# Changing a minibinder against an XRE family regulator

The starting design is a 66-residue, three-helix minibinder that rests mainly its second and third helices, and the loop between them, against an XRE family transcriptional regulator from Mycobacteriaceae.

Target sequence: MPIDPSDLRRLGARLRELRLAAGETQAHTAAAVDITRTYLSEIEAGRKNITLDTLFSLAQHFNIEPAALLRVEVPLSEH

Starting binder: SEEEKAEARRIYAELERLYREAAAGDREALREFARLLRENYRILASYKSSELDVAEVLEVFRRAAS

Folding the sequences together gives this model.
């Protein structure tokens, strides 16, 4: 199944928005979900195709259901 | 616990099945896929994921939006 690079960029931007809204640094968020700050930076930039368990850890951390993260074409304000 | 691990494994297997059906165009399978994610992601976060990655799942959600 073809990967659309814009999907990962939209997901990354969405995760960055959630982190900033929570008032967290990359180091803080990365530590909370047991990944490196550098890895989170790559995720936010849309450069990493992450595992589902990493996605679920981020969803749990931000208290948001995974479909709200995964529907990258629907603004978070509409979820 | 072993009960939670076994439950998580069953749910990941079901997600993989529903992914394949949704990727083939089955909209009901996508709805069930999303429901399983919503109901179970906290337990799934504690255990190793399936062979699916986020890009694969994003593609399925993108197709449903078109």
């Amino acid at each position: 199944m073809p990967i659309d690079p814009s999907d990962l960029r939209r997901l990354g931007a969405r995760l960055r928005e959630l982190r900033l809204a929570a008032g967290e640094t990359q180091a803080h968020t990365a530590a909370a979900v047991d990944i490196t700050r550098t890895y989170l930076s790559e995720i936010e930039a849309g450069r990493k195709n992450i595992t589902l368990d990493t996605l679920f850890s981020l969803a749990q951390h931000f208290n948001i259901e995974p479909a709200a993260l995964l529907r990258v074409e629907v603004p978070l304000s509409e979820h | 616990s072993e009960e939670e691990k076994a439950e998580a494994r069953r749910i990941y297997a079901e997600l993989e099945r529903l992914y394949r059906e949704a990727a083939a165009g089955d909209r009901e399978a996508l709805r069930e896929f999303a429901r399983l994610l919503r109901e179970n992601y906290r337990i799934l976060a504690s255990y190793k994921s399936s062979e699916l990655d986020v890009a694969e799942v994003l593609e399925v959600f993108r197709r449903a939006a078109s």

The binder's Y12, L37, Y41, L44 and A45 gather around the target's F56. After the loop, the binder's V54 pairs its backbone with target I50, binder L58 lies against target L11 and L70, and binder R62 forms salt bridges with target D4 and D7.

Every structure and binding effect here is a computed estimate, not a measurement. Each round changes the parent, the best binder so far.

## Round 1: L44K/D53T

Is binding preserved, improved or reduced following L44K/D53T? Improved, in the prediction, so this becomes the parent.

Binder position 44 gives up leucine's packing on target F56, and the lysine only grazes target D34, D53 and S57. Threonine keeps aspartate's hydrogen bond to target N49. The pose shifts, bringing binder L15 onto target F56, and neither change can be credited alone.

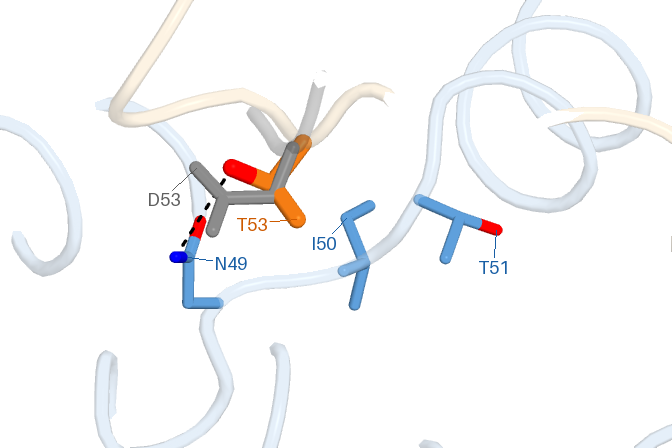
D53T beside target N49, I50 and T51, with the old side chain gray, the new one orange and target residues blue. Here and below, any dashes link polar atoms that lie close in one sampled model; some don't hold up in repeat predictions, and the text doesn't count them.

## Round 2: E39D/N40E

Would E39D/N40E hurt how this binder sticks? Yes, it's predicted to hurt.

Both positions only skim the target, and do so less afterward. The cost may lie next door, where the binder's Y41, R42 and I43 lose their respective contacts with target F56, Q60 and S57.

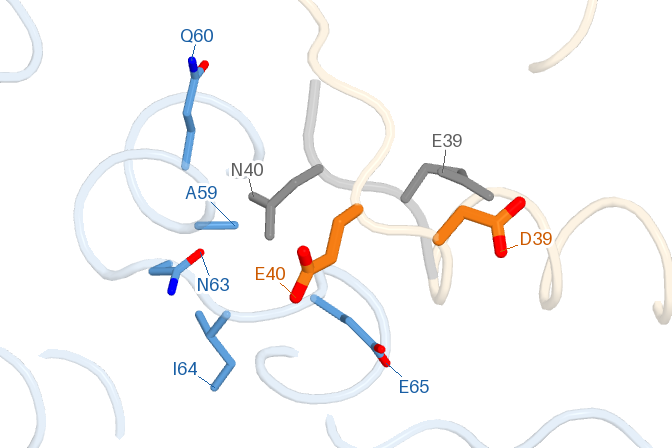
E39D/N40E with target Q60, N63 and E65.

## Round 3: Y41M

Would ordering Y41M give me a better binder? No, a worse one is expected.

Tyrosine packs against target F56, whereas methionine lies against target N63, I64 and E65. Binder R42 and I43 lose contacts too, suggesting that the ring helps seat this helix.

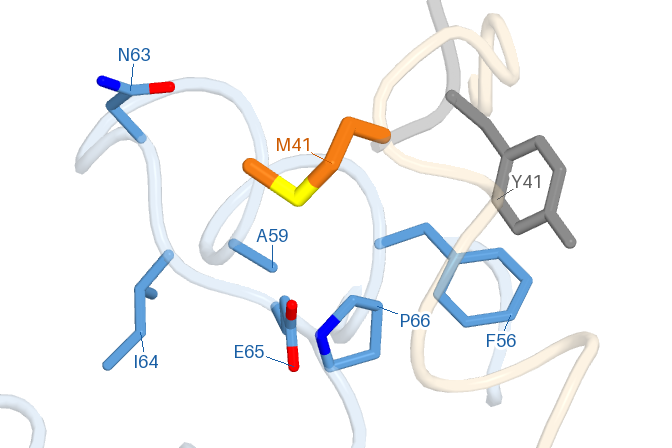
Y41M with target F56, N63, I64 and E65.

## Round 4: V54S/R62D

Does V54S/R62D do anything to binding? Yes, it's predicted to weaken it greatly.

No reliable bound arrangement emerges. Serine probably suits valine's greasy site at target L11, I50, L55 and L70 poorly, and aspartate could repel target D7. Either might be responsible.

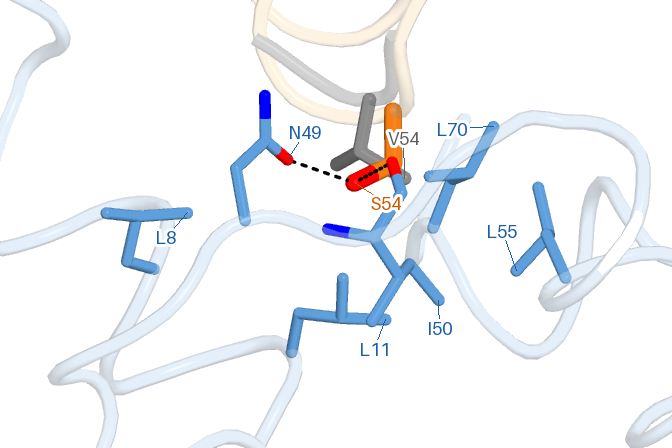
V54S with target L11, I50, L55 and L70.

## Round 5: K48H

Might K48H make this a weaker binder? Not weaker, just about equivalent as modelled, so the parent stays.

The hydrogen bond to target D53 survives. It comes from the binder's backbone, which may explain why the side chain matters little.

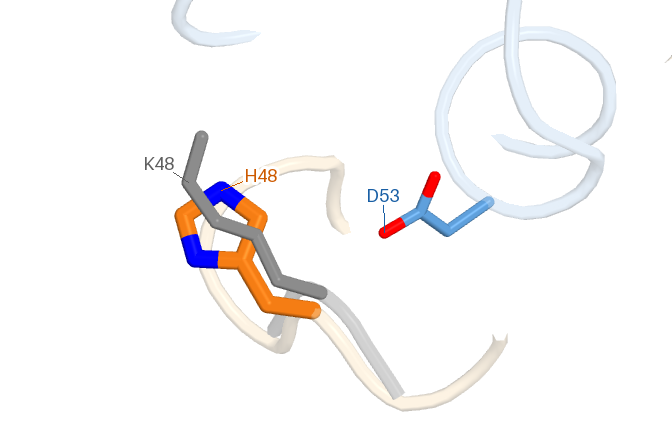
K48H beside target D53.

## Round 6: L52H/T53Y

Briefly, L52H/T53Y and binding? Severely impaired, says the prediction.

In the parent, binder L52 packs and pairs backbones with the target's own L52, while binder T53 hydrogen-bonds to target N49. The variant cannot be placed with confidence. A more polar histidine or a bulky tyrosine could each upset this close fit.

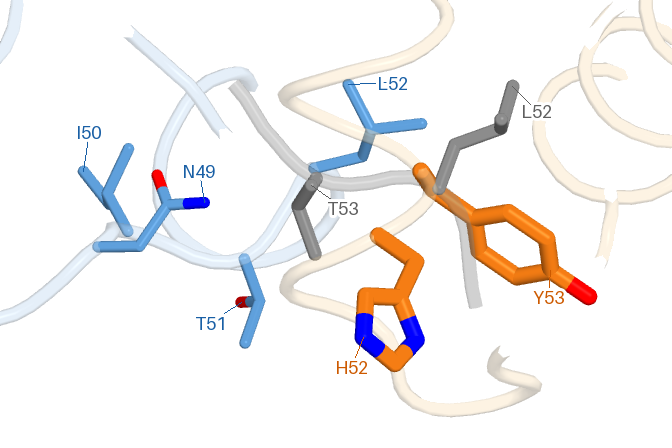
L52H/T53Y with target N49 through L52.

## Round 7: Y41T/Y47H

Does binding hold, rise or fall with Y41T/Y47H? It's predicted to fall.

Threonine touches target E65 instead of F56, and histidine loses a faint contact with target D53. The missing ring at binder position 41 is again a suspect, though the changes are not separated.

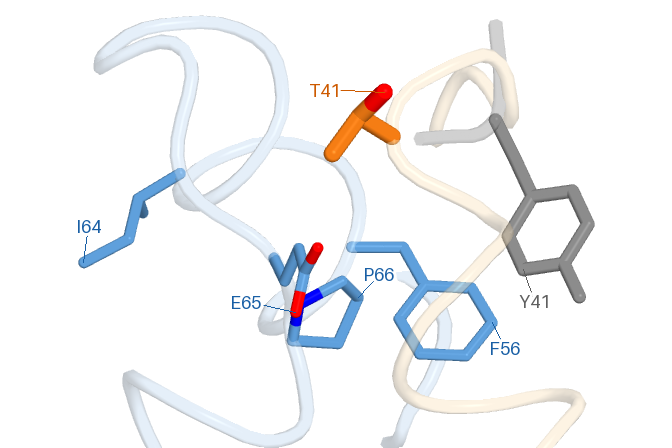
Y41T with target F56 and E65.

## Round 8: Y41V

Would Y41V loosen the binder's grip? Yes, that is the prediction.

Valine makes no lasting target contact, and binder R42 and I43 again lose theirs with target Q60 and S57. Being hydrophobic seems insufficient without tyrosine's reach and flat ring.

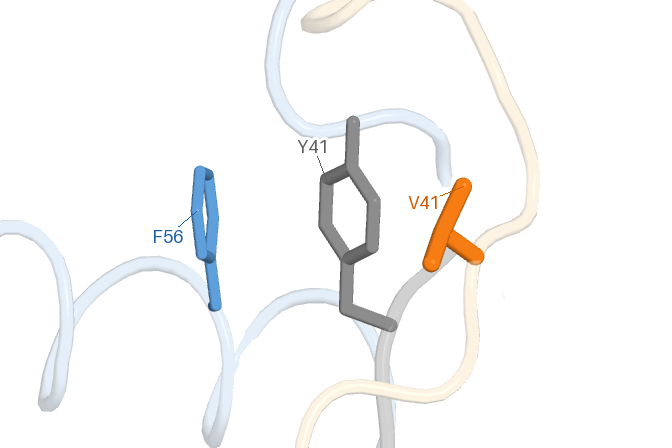
Y41V with target F56.

## Round 9: R38D

Would R38D be a better binder to order? Yes, it's computed to be better, and it becomes the parent.

Aspartate still touches target E65, despite their like charges, and adds a hydrogen bond to the backbone of target A67. The pose shifts, and binder Y41 gains packing on target A59, Q60 and P66. These gains plausibly outweigh the repulsion.

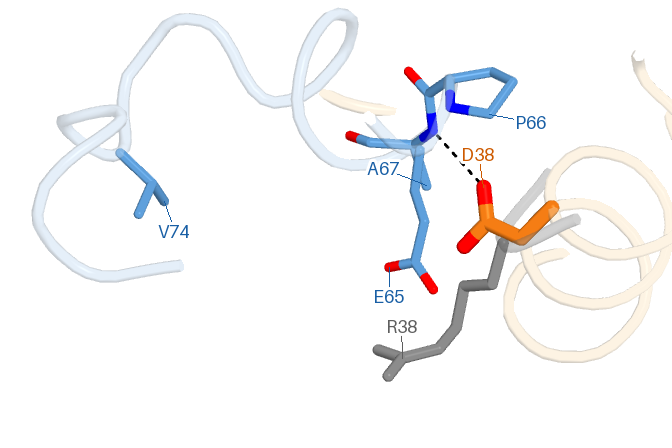
R38D with target E65, P66 and A67.

## Round 10: L52I/L58F

Does L52I/L58F affect binding at all? Yes, predicted binding weakens sharply.

Both residues keep their partners, but binder A55, V57 and F61 lose packing on target N49, L70 and R71, respectively. The new shapes may disturb how helix 3 sits.

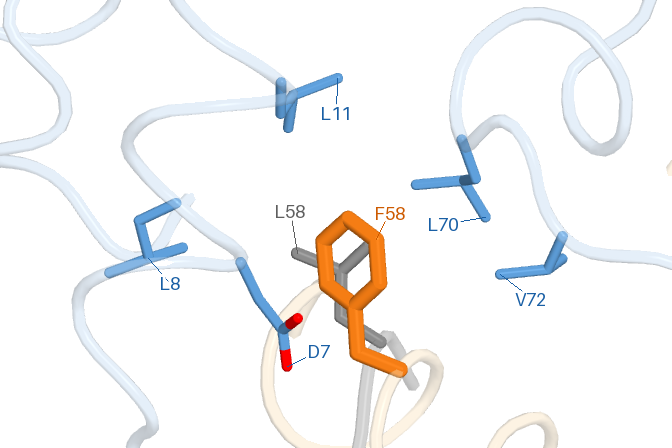
L58F with target D7, L11, L70 and V72.

## Round 11: L58F

Does L58F alone make a weaker binder? Yes, a much weaker one is predicted.

Phenylalanine meets the same target residues as leucine: D7, L11, L70 and V72. Yet binder F61 comes off target L70 and R71, as though the larger ring props the helix away.

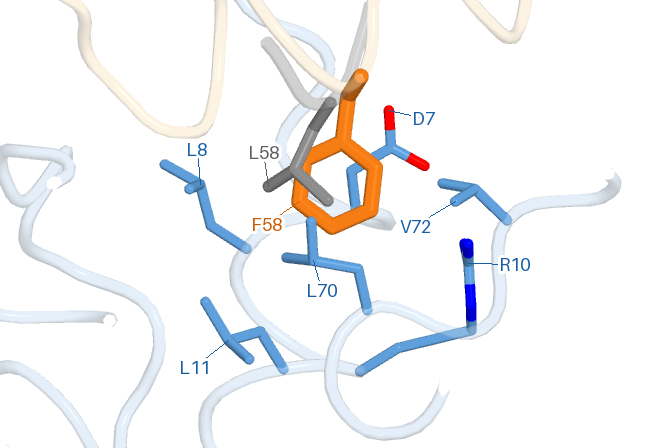
L58F with target D7, R10, L11 and L70.

## Round 12: A55G/L58F

In short, what of A55G/L58F? It greatly impairs computed binding.

Glycine loses alanine's packing on target I3 and N49, while binder V57 and F61 leave target L70. Given round 11, phenylalanine could account for the drop by itself.

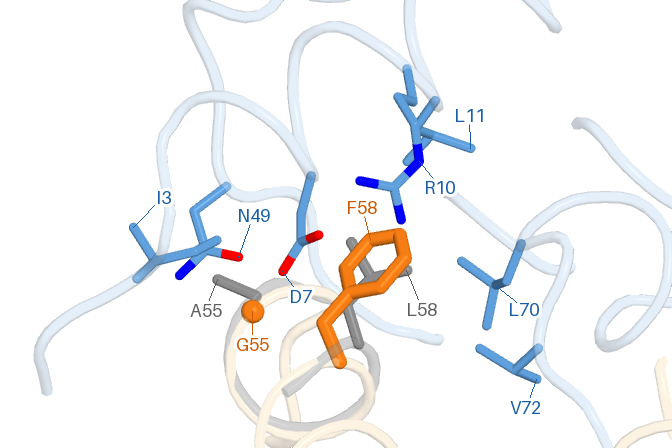
A55G/L58F with target I3, L11, N49 and L70.

## Round 13: L52I

Is binding preserved, improved or reduced by L52I alone? Greatly reduced, as modelled.

Packing and backbone pairing with target L52 both persist, so the contacts don't explain it. Isoleucine branches closer to the backbone, which might strain the loop.

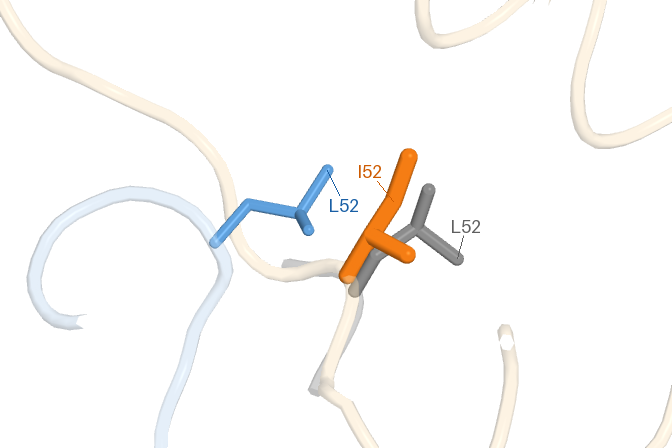
The binder's L52I beside the target's L52.

## Round 14: A55G

Would A55G alone hurt binding? No, it's expected to have no real effect, and the parent stays.

Packing on target I3 and N49 disappears, but this position's backbone hydrogen bond to target N49 remains. Alanine's methyl group looks dispensable.

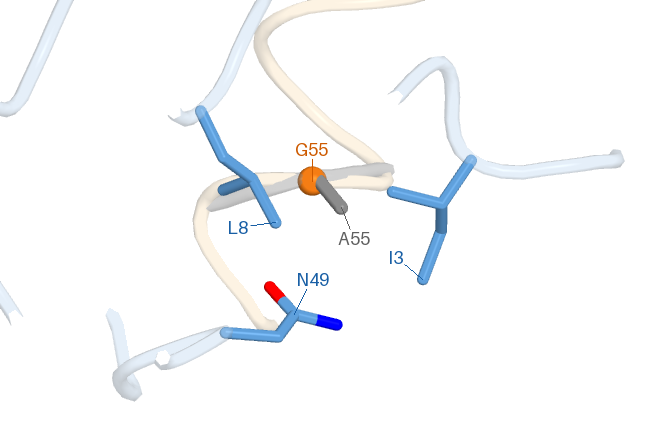
A55G with target I3, L8 and N49.

## Round 15: R62H/R63V

Would ordering R62H/R63V get me a better binder? No, a far worse one, by prediction.

Histidine replaces the salt bridge to target D7 with a hydrogen bond. Binder position 63 has no stable contact before or after, so lost charge at 62 is the likelier, though unproven, cause.

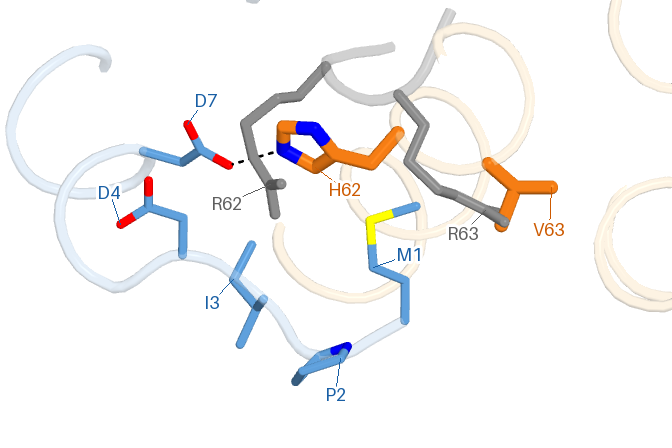
R62H/R63V with target M1, D4 and D7.

## Round 16: V54I/R62E

Does V54I/R62E make any difference? Yes, it's expected to weaken binding greatly.

Isoleucine keeps valine's contacts and adds target L52 and L70. Glutamate finds a salt bridge with target R10 but puts negative charge beside target D7. Repulsion, crowding or both could be at work.

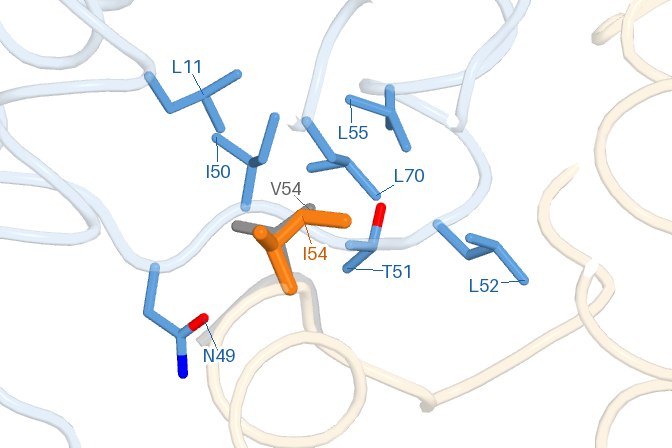
V54I with target L11, I50, L52, L55 and L70.

## Round 17: S49G

Might S49G leave us with a weaker binder? Yes, far weaker in the prediction.

Serine's light touch on target D53 vanishes, as does packing of binder Y41 on target F56 and binder R62 on target D7. Glycine's flexibility may unsettle the helices on either side.

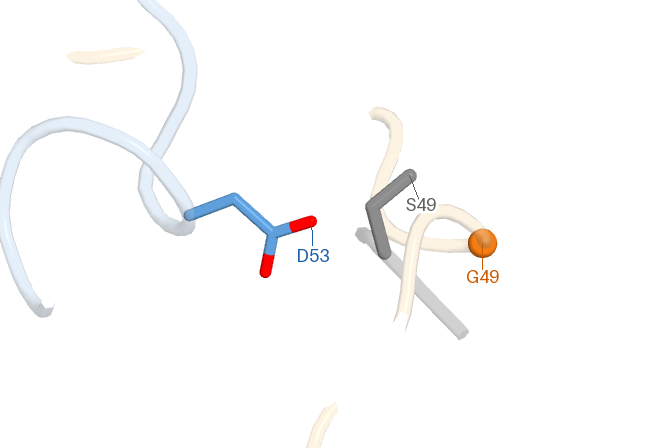
S49G with target D53.

## Round 18: K44L/S49G

Briefly, K44L/S49G and binding? Predicted to improve, making this the new parent.

Lysine has no lasting contact in the parent, whereas the restored leucine packs on target F56, joined by binder A45. Glycine, like serine, only brushes target D53. Since S49G alone does badly, leucine appears to drive the gain, probably by covering the aromatic ring.

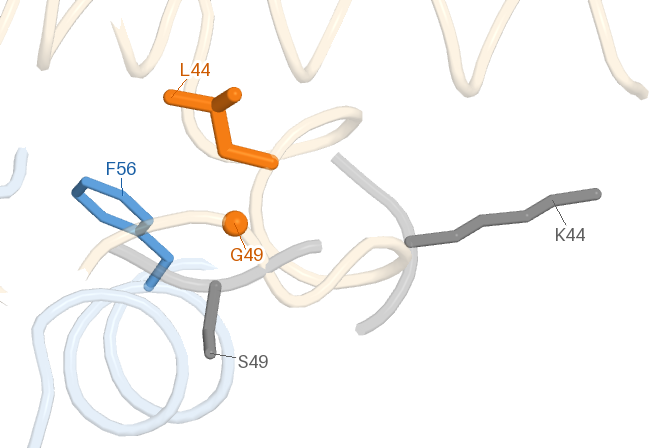
K44L/S49G with target F56, the old binder laid onto the new pose.

## Round 19: K48L/R62Q

Is binding kept, improved or reduced after K48L/R62Q? Heavily reduced, according to the prediction.

Leucine keeps lysine's packing on target D53, but glutamine trades salt bridges with target D4 and D7 for a hydrogen bond to the latter. Both changes remove positive charge near acidic target residues, so either could contribute.

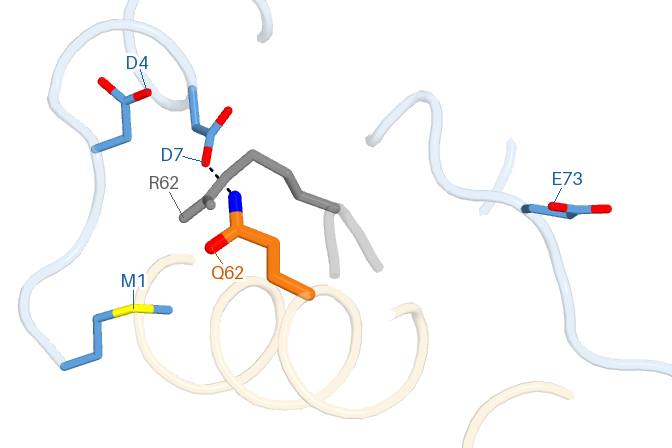
R62Q with target D4 and D7.

## The final design: R38D/S49G/D53T

The best design comes from round 18, with position 44 back at its original leucine. It is predicted to bind far better than the start, through a confidently modelled interface.

Final binder: SEEEKAEARRIYAELERLYREAAAGDREALREFARLLDENYRILASYKGSELTVAEVLEVFRRAAS

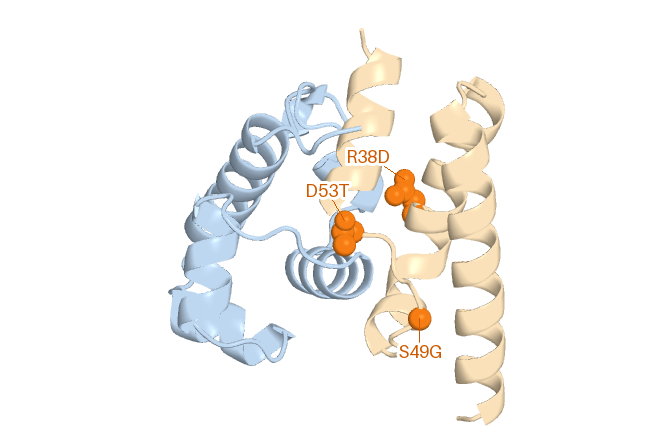
The final complex, with the target pale blue, the binder pale orange and side chains that differ from the start as orange spheres.

## What this target wants

The predictions favor hydrophobic cover for target F56, supplied by the binder's Y12, L37, Y41, L44 and A45. Tyrosine at 41 beats every replacement tried. At binder position 38 they prefer aspartate, which can accept a hydrogen bond from the target's backbone, over arginine.

In and just after the loop, they favor the binder's L52, T53 and V54, which hydrogen-bond along target N49 to L52. On helix 3, they favor leucine at 58 against target L11 and L70, and arginine at 62 facing target D4 and D7. Every design lacking that arginine fares far worse, although each carries a second change.

The changes to avoid include two that look conservative, L52I and L58F, so shape appears to count as much as greasiness. Glycine is tolerated at binder position 55, but at 49 it is predicted to do well with leucine at 44 and badly with lysine there.